Target, a PilZ domain-containing protein from Alphaproteobacteria: MIWNYVREQKPRATNRRRYRRHTVAQMRAEIDQTKARIQDISEASVRVIGAPSWLVPGQGIAMRLIFPTPKKEIRIPIYGQVLRRSEIGLIVIYSRPLDHWSISFKTLIDAGHNLVSA

Starting nanobody, numbered sequentially along its chain: QVQLVESGGGLVQAGGSLRLSCAASGFTDPVWRMEWYRQAPGKEREGVATIFINGHGTRYADSVKGRFTISRDNAKNTVYLQMNSLKPEDTAVYYCNVFTVSRDGVEVTYWGQGTQVTVSA

Structure prediction before any mutation:
């Protein structure tokens, strides 16, 4: 009996990861000169309440994420695209703003959760 | 079943060109963003290029601006990375990443298995 060649199979498995959405008190977005509230956020998208009314689906957008931390606000510029506008807010999909965004995002989210509850 | 198929990698001399393809199939949720990443031996995976499928936004790492171009086939979920003026420092495994959002708002990212690019002096 000849050797079993299980390594001849070339798997085409696709690794997948679900992004978690977070709610952090006092999280804000700055769009142009308008400050708006962030209702929730993931590593790849943000839901904004009070965004400028001229923003429409498909539009490219530059904005800042403003993360509250115990020491100071951390401002992260992002670029994205408006996914939709609804009664529950403006949803923007964004590209990663930093090389290690998964780690940085988790750190910033965790820092926001350590604030005293209002 | 969701599949990501990267292709177009290979061996090329410095100054040469390659075109990578990433074909995404089996998605039941809309694809909103596709990206290329690369990882050289002993280094961390880094982002190379981003395209938003339903808009015109593209983004590039500073190290590839002016040399690489990300584009899409409007008829299908396929993106390309045109790599010109290749340097030995571009040697890496190149990975496709796809971002989807379901009707219920569930966000998922998918990674391909990668395609090797080797640039010789």
């Amino acid at each position: 009996m000849i050797w079993n060649y299980v390594r001849e199979q070339k798997p085409r498995a696709t690794n997948r990861r679900r992004y978690r959405r977070h709610t952090v008190a006092q999280m804000r977005a700055e769009i142009d000169q308008t400050k708006a509230r962030i209702q929730d956020i993931s590593e790849a998208s943000v839901r904004v309440i009070g965004a400028p009314s001229w923003l429409v689906p498909g539009q490219g957008i530059a904005m800042r994420l403003i993360f509250p931390t115990p020491k100071k606000e951390i401002r992260i510029p992002i670029y994205g695209q408006v996914l939709r506008r609804s009664e529950i807010g403006l949803i923007v999909i964004y590209s990663r703003p930093l090389d290690h965004w998964s780690i940085s995002f988790k750190t910033l989210i965790d820092a926001g959760h350590n604030l005293v509850s209002a | 079943q969701v599949q990501l198929v990267e292709s177009g990698g290979g061996l090329v001399q410095a100054g040469g060109s390659l075109r990578l393809s990433c074909a995404a199939s089996g998605f039941t949720d809309p694809v909103w963003r596709m990206e290329w990443y690369r990882q050289a031996p002993g280094k961390e995976r880094e982002g190379v290029a981003t395209i938003f499928i339903n808009g015109h936004g593209t983004r590039y790492a500073d190290s590839v601006k002016g040399r690489f171009t990300i584009s899409r086939d409007n008829a299908k979920n396929t993106v390309y990375l045109q790599m010109n003026s290749l340097k030995p420092e571009d040697t890496a495994v190149y990975y496709c990443n796809v971002f989807t959002v379901s009707r219920d708002g569930v966000e998922v990212t998918y990674w391909g298995q990668g395609t090797q690019v080797t640039v010789s002096a």

The site spanned an arginine-rich stretch of the target, Thr14 to Arg21, and a neighboring sheet surface around Gln81 and Ile93. The nanobody's CDR3 and adjoining framework paired backbone to backbone with the first region, while CDR1 and CDR2 covered the second. All structures and outcomes here were predicted by models, and none was tested experimentally.

## Mutant 1

F52Y/N54S was predicted to be harmful. In CDR2, Phe52 had covered target Gly80, Gln81 and Ile93 to Ser95, while Asn54 only grazed the surface. The mutant could not be placed reliably, leaving the cause open.

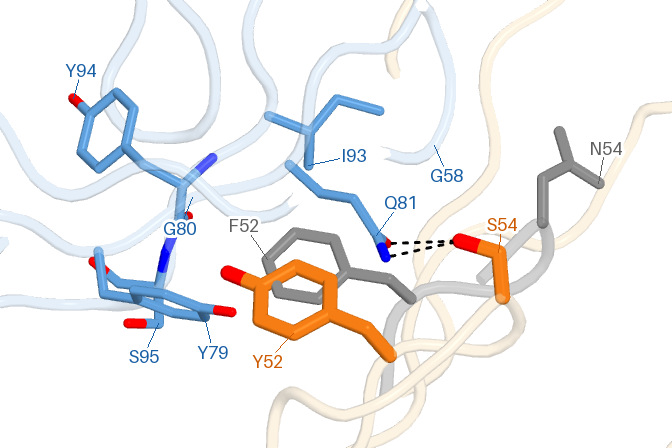
F52Y/N54S near target Gln81, Ile93 and Ser95, with old side chains gray, new ones orange and target residues blue. These views use one predicted model apiece and draw its polar contacts as dashes; the text counts only contacts that most of the models share.

## Mutant 2

F99Q/V106I/T109E was strongly disfavored by the calculation, and no dependable complex emerged. In CDR3, Phe99 had rested against target Tyr19, Ala44 and Ile93. Polar glutamine may have suited that greasy patch poorly, although the accompanying changes could also have contributed.

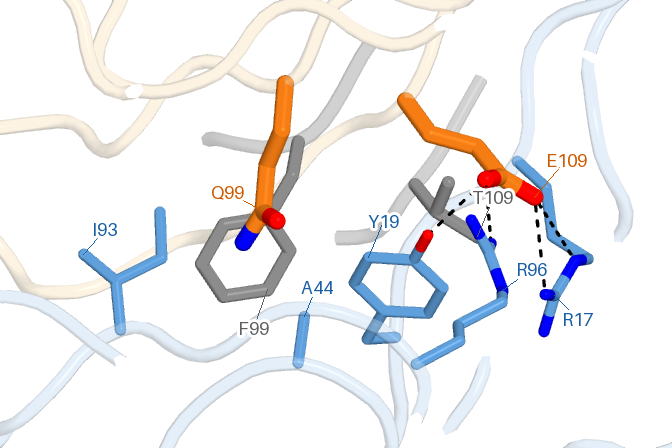
T109E and F99Q beside target Arg17, Tyr19 and Ile93.

## Mutant 3

F52I/G55S was predicted to diminish binding sharply. Isoleucine lacks the flat ring that binder Phe52 laid on the sheet, and serine would restrict the loop at peripheral Gly55. With the pose uncertain, either explanation remained possible.

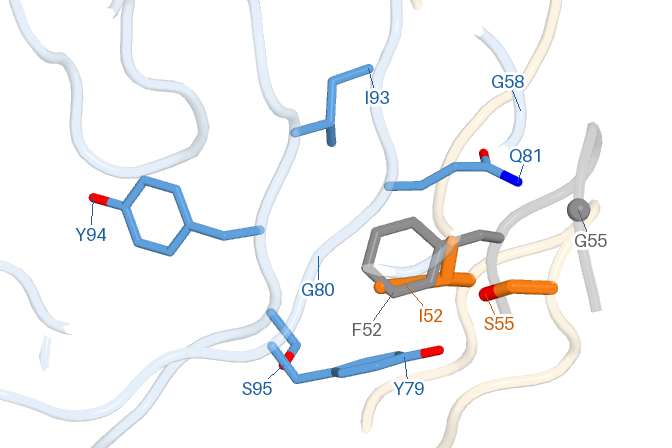
F52I/G55S near target Gly80, Gln81 and Ile93.

## Mutant 4

T50S/E107S was predicted to be highly deleterious and gave no clear binding mode. Binder Glu107 had formed a salt bridge with target Arg21 and hydrogen bonds with Ser42 and Ser45, a network that short, neutral serine probably could not sustain. Binder Thr50, against target Ser95, also lost a methyl group.

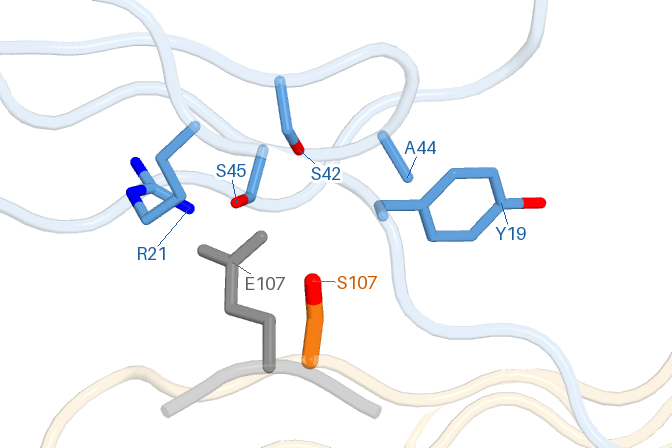
E107S among target Arg21, Ser42 and Ser45.

## Mutant 5

The calculation strongly disfavored G55D/E107I, leaving its placement unresolved. Isoleucine offered neither charge nor side-chain hydrogen bonding to the polar partners of binder Glu107. An acid at the distant CDR2 position evidently did not compensate.

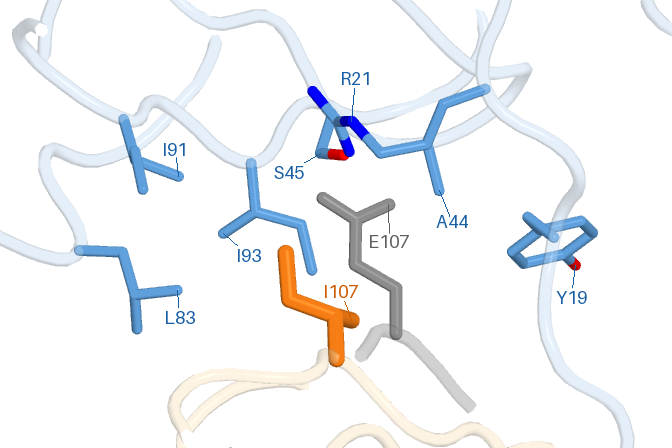
E107I near target Tyr19, Arg21 and Ser45.

## Mutant 6

F52L/G55Q/E107Y was predicted to be very harmful. It removed both the CDR2 ring over target Ile93 and the CDR3 carboxylate facing target Arg21. No trustworthy pose was found, and the losses could not be separated.

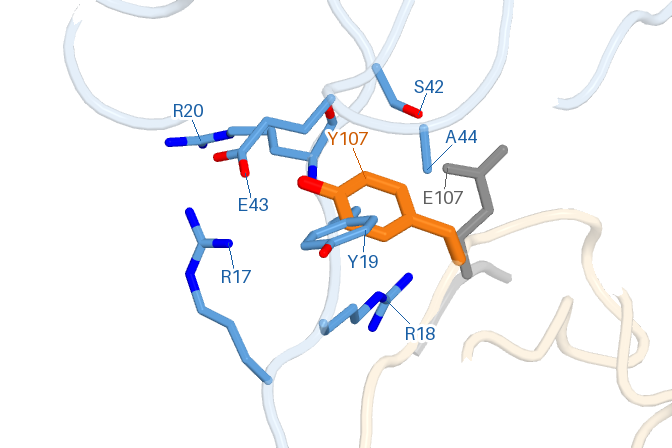
E107Y overlaid on the earlier pose, near target Tyr19 and Ser42.

## Mutant 7

F99L/V106Y/T109E was predicted to boost binding and became the baseline. Glu109 kept threonine's backbone pairing with target Arg17, adding salt bridges to Arg17 and Arg96 and a hydrogen bond to Tyr19. Leu99 retained target Tyr19 and Ala44 but lost Ile93, while Tyr106 reached Val6 as well as Arg18.

Charge complementarity plausibly helped, even with binder Arg33 now near target Arg96. Mutant 2 also carried T109E, so its different outcome pointed to positions 99 and 106.

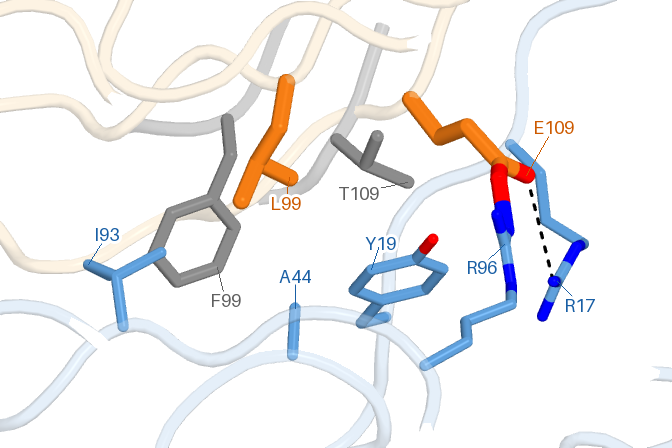
T109E and F99L with target Arg17, Tyr19 and Arg96.

## Mutant 8

T28N/F52V/S102E was predicted to be severely deleterious, with no settled pose. Binder Thr28 and Ser102 had made no persistent contact, so suspicion fell on valine, probably too small to cover the sheet as Phe52 had.

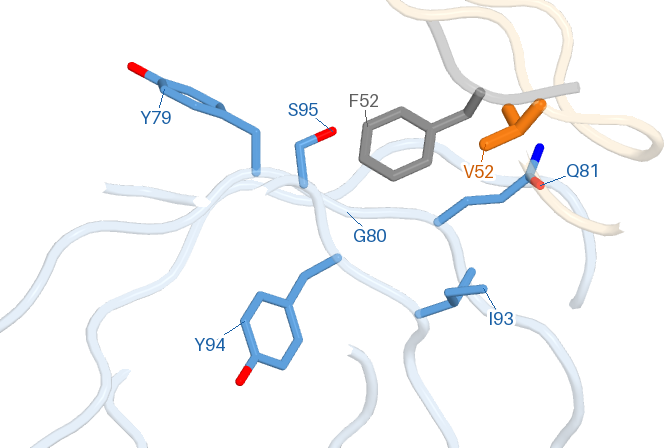
F52V over target Tyr79 to Gln81 and Ile93 to Ser95.

## Mutant 9

F52S/Y106R was disfavored by the calculation. Ser52 merely brushed target Ser95, and Arg106 brought positive charge near target Arg18, suggesting both lost packing and repulsion. The binder shifted, losing hydrogen bonds from its Arg33 to target Tyr94 and its Glu44 to target His100.

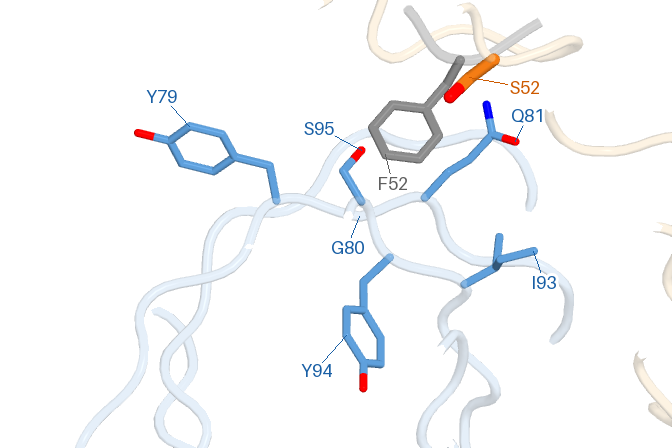
F52S near target Gln81, Ile93 and Ser95.

## Mutant 10

N54F/R103I/Y110R was predicted to diminish binding. In a different pose, Phe54 lay against target Gly80, Gln81 and Tyr94, and Ile103 against Arg84, Ser86 and Ile88. Arg110 traded tyrosine's contact with target Arg16 for Ala13 and a hydrogen bond to Asn15. These contacts did not explain the decline.

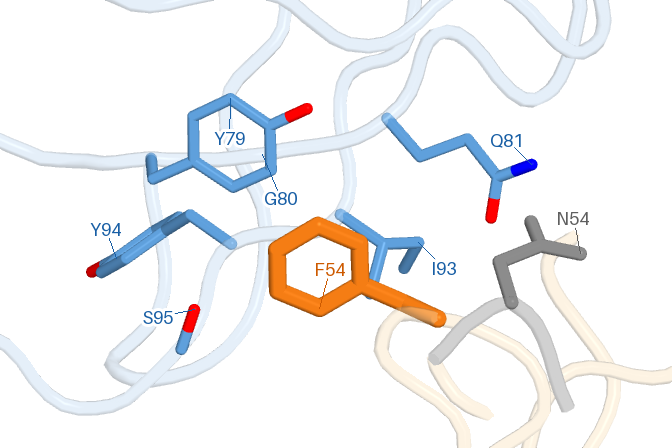
N54F near target Gly80, Gln81 and Tyr94, with the old binder overlaid on the new pose.

## Mutant 11

T28R/E109Y was strongly disfavored by the calculation and could not be positioned with confidence. Binder position 28 had lain outside the interface, so the likelier cause was losing the Glu109 charge that paired with target Arg17 and Arg96.

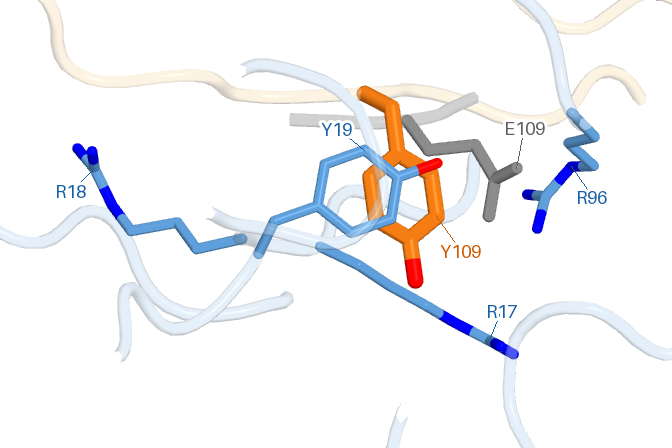
E109Y beside target Arg17, Tyr19 and Arg96.

## Mutant 12

I53P/N54L was predicted to be beneficial, and both changes entered the baseline. These CDR2 positions had scarcely met the target. After a shift in pose, Pro53 contacted target Leu83, while Leu54 nestled among Pro57, Gly58, Gln81 and Leu83 and made a backbone hydrogen bond to Gln81. Nonpolar burial, perhaps aided by proline stiffening the loop, could explain the gain.

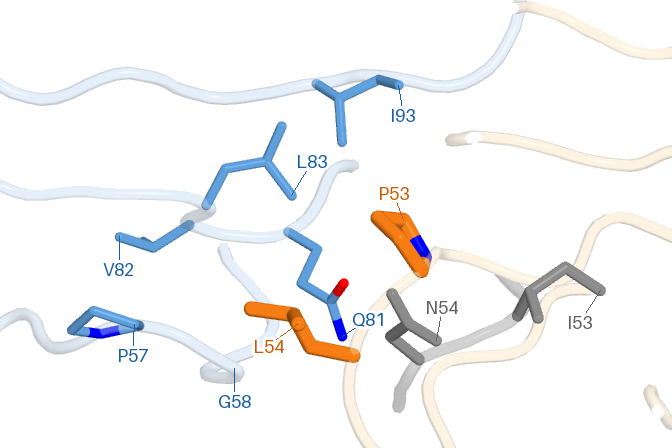
I53P/N54L with target Pro57, Gln81 and Leu83.

## Mutant 13

F52L/P53N/L54Y was predicted to be very harmful. It replaced the ring over target Ile93, the proline against Leu83 and the leucine near Pro57 all at once. Lacking a credible complex, the model could not show which mattered most.

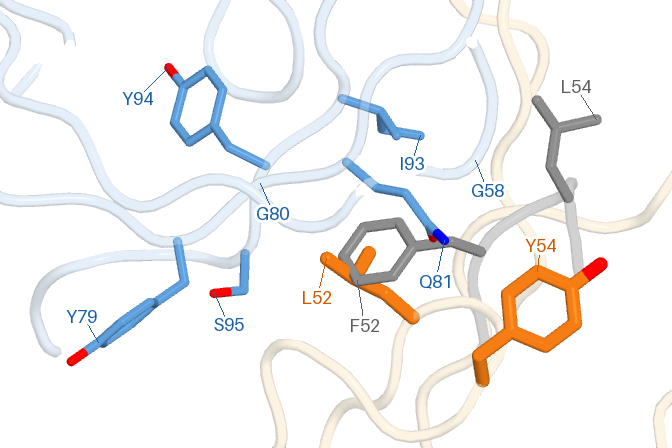
F52L and L54Y near target Gly58, Gln81 and Ile93.

## Mutant 14

P53G/L54N was predicted to diminish binding greatly. The pose moved, Gly53 only skimmed target Gln81, and Asn54 hydrogen-bonded to it without leucine's nonpolar contacts. A polar bond apparently could not replace that packing, and glycine may have loosened the loop.

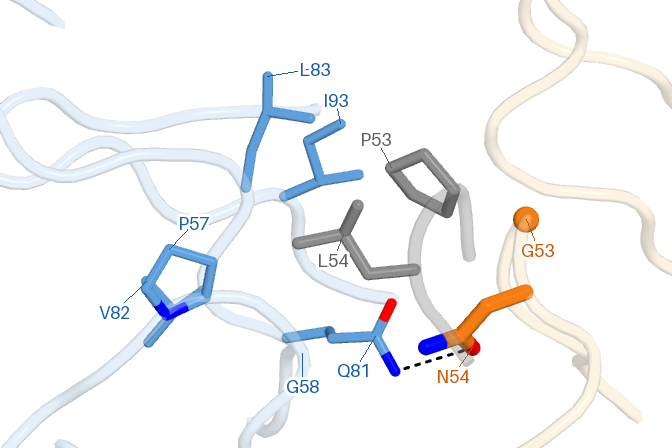
P53G/L54N beside target Pro57, Gln81 and Leu83.

## Mutant 15

F52Y/Y110H was favored by the calculation and became the baseline. As the pose shifted, Tyr52 gave up most of phenylalanine's footprint, kept target Ser95 and hydrogen-bonded to the Arg96 backbone. Binder Trp32 moved from target Leu83 onto Gln81 and Tyr94, bonding to the latter's backbone. His110 retained only a faint touch on target Arg16.

F52Y had also appeared in mutant 1, so its effect seemed to depend on the surrounding sequence.

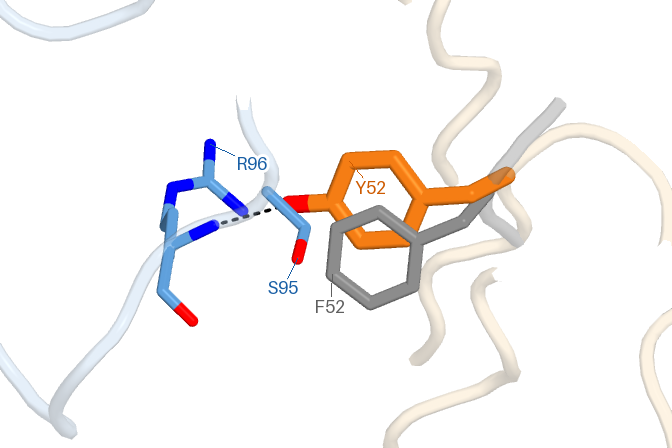
F52Y with target Ser95 and Arg96, the old binder overlaid on the new pose.

## Mutant 16

T50S/Y106R was predicted to be deleterious. Binder position 50 remained marginal, but Arg106 abandoned tyrosine's contact with target Arg21 and approached the like-charged Arg18. Neighboring binder Glu107 lost its backbone pairing with target Tyr19, consistent with repulsion disturbing CDR3.

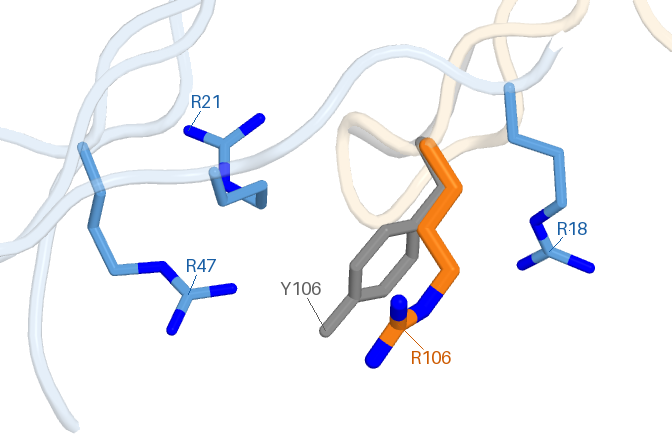
Y106R among target Arg18, Arg21 and Arg47.

## Mutant 17

The calculation disfavored Y52F/R103L/D104Q. Phe52 returned to the sheet without the bond to target Arg96, and binder Trp32 slid back to target Leu83. Leu103 and Gln104 disengaged, forfeiting backbone bonds to target Arg84 and Arg47 and the salt bridge from binder Asp104 to Arg84. Either loop could have been responsible.

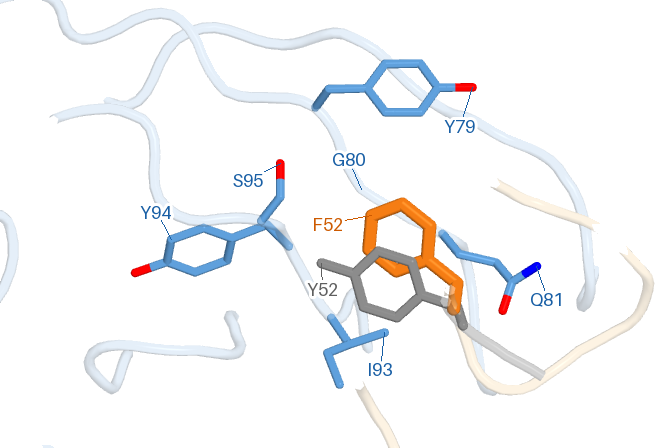
Y52F near target Gln81 and Ile93, with the old binder overlaid on the new pose.

## Mutant 18

Y52Q/L99S/E107W was predicted to be highly deleterious and yielded no reliable arrangement. It removed a ring beside target Ser95, a nonpolar contact with Tyr19 and the acid facing Arg21. Bulky tryptophan probably fitted poorly among the target's Ser42 and Ser45.

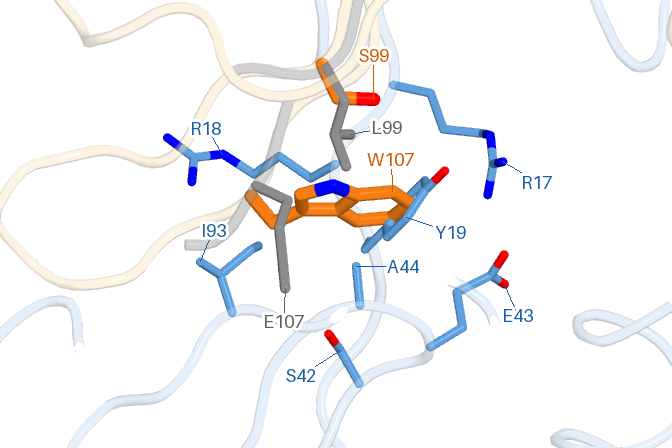
E107W and L99S overlaid on the earlier pose, near target Tyr19, Ser42 and Ile93.

## Mutant 19

G105Y/E109D was predicted to diminish binding sharply. Tyr105 reached target Arg84 and Ile91 but lost glycine's backbone bond to Ser45, and in the shifted pose binder Asp104 let go of target Arg47 and Arg84. Asp109 kept its backbone pairing but, probably because it was shorter, lost the salt bridge to target Arg17 and the hydrogen bond to Tyr19.

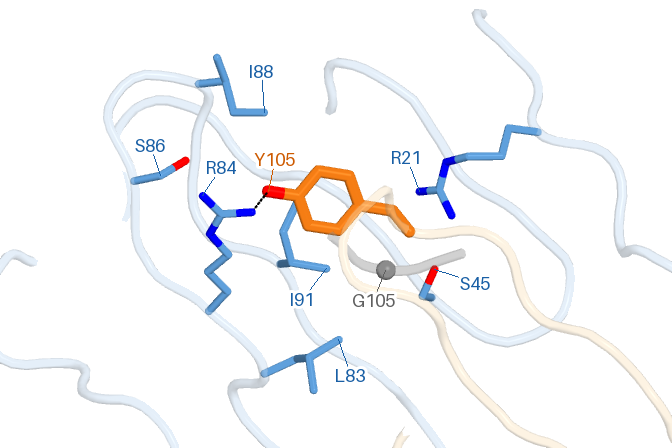
G105Y near target Arg21, Ser45, Arg84 and Ile91.

## The resulting design

Mutant 15 was the best overall, strongly favored over the start by the calculation and with a confidently predicted interface. It carried F52Y/I53P/N54L/F99L/V106Y/T109E/Y110H.

Final sequence: QVQLVESGGGLVQAGGSLRLSCAASGFTDPVWRMEWYRQAPGKEREGVATIYPLGHGTRYADSVKGRFTISRDNAKNTVYLQMNSLKPEDTAVYYCNVLTVSRDGYEVEHWGQGTQVTVSA

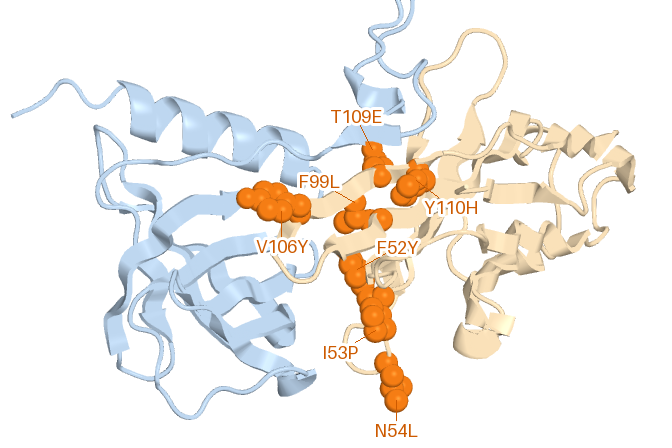
The final complex, with the target pale blue, the binder pale orange and side chains that differ from the start as orange spheres.

The predictions favored an acidic CDR3 that paired its backbone with target Asn15 to Tyr19 through binder residues 107, 109 and 111. Glu107 served target Arg21, Ser42 and Ser45, Glu109 reached Arg17 and Tyr19, and Asp104 met Arg84. Glycine at binder position 105, tyrosine at 106 and a nonpolar residue at 99, against target Tyr19, completed the preferred loop.

Across the sheet, the predictions favored binder Trp32 over target Gln81 and Tyr94, an aromatic ring at 52, and the Pro53/Leu54 pair, although that pair's direct contacts did not persist in the final pose. Binder Glu35 and Tyr37 engaged target Arg96, and binder Arg59 paired with target Asp99.

The changes to avoid were nonaromatic residues at binder position 52, polar ones at 99, arginine at 106, and replacement of Gly105 or the CDR3 acids. Each appeared only in disfavored mutants, though always alongside other changes, so the individual effects remained inferences.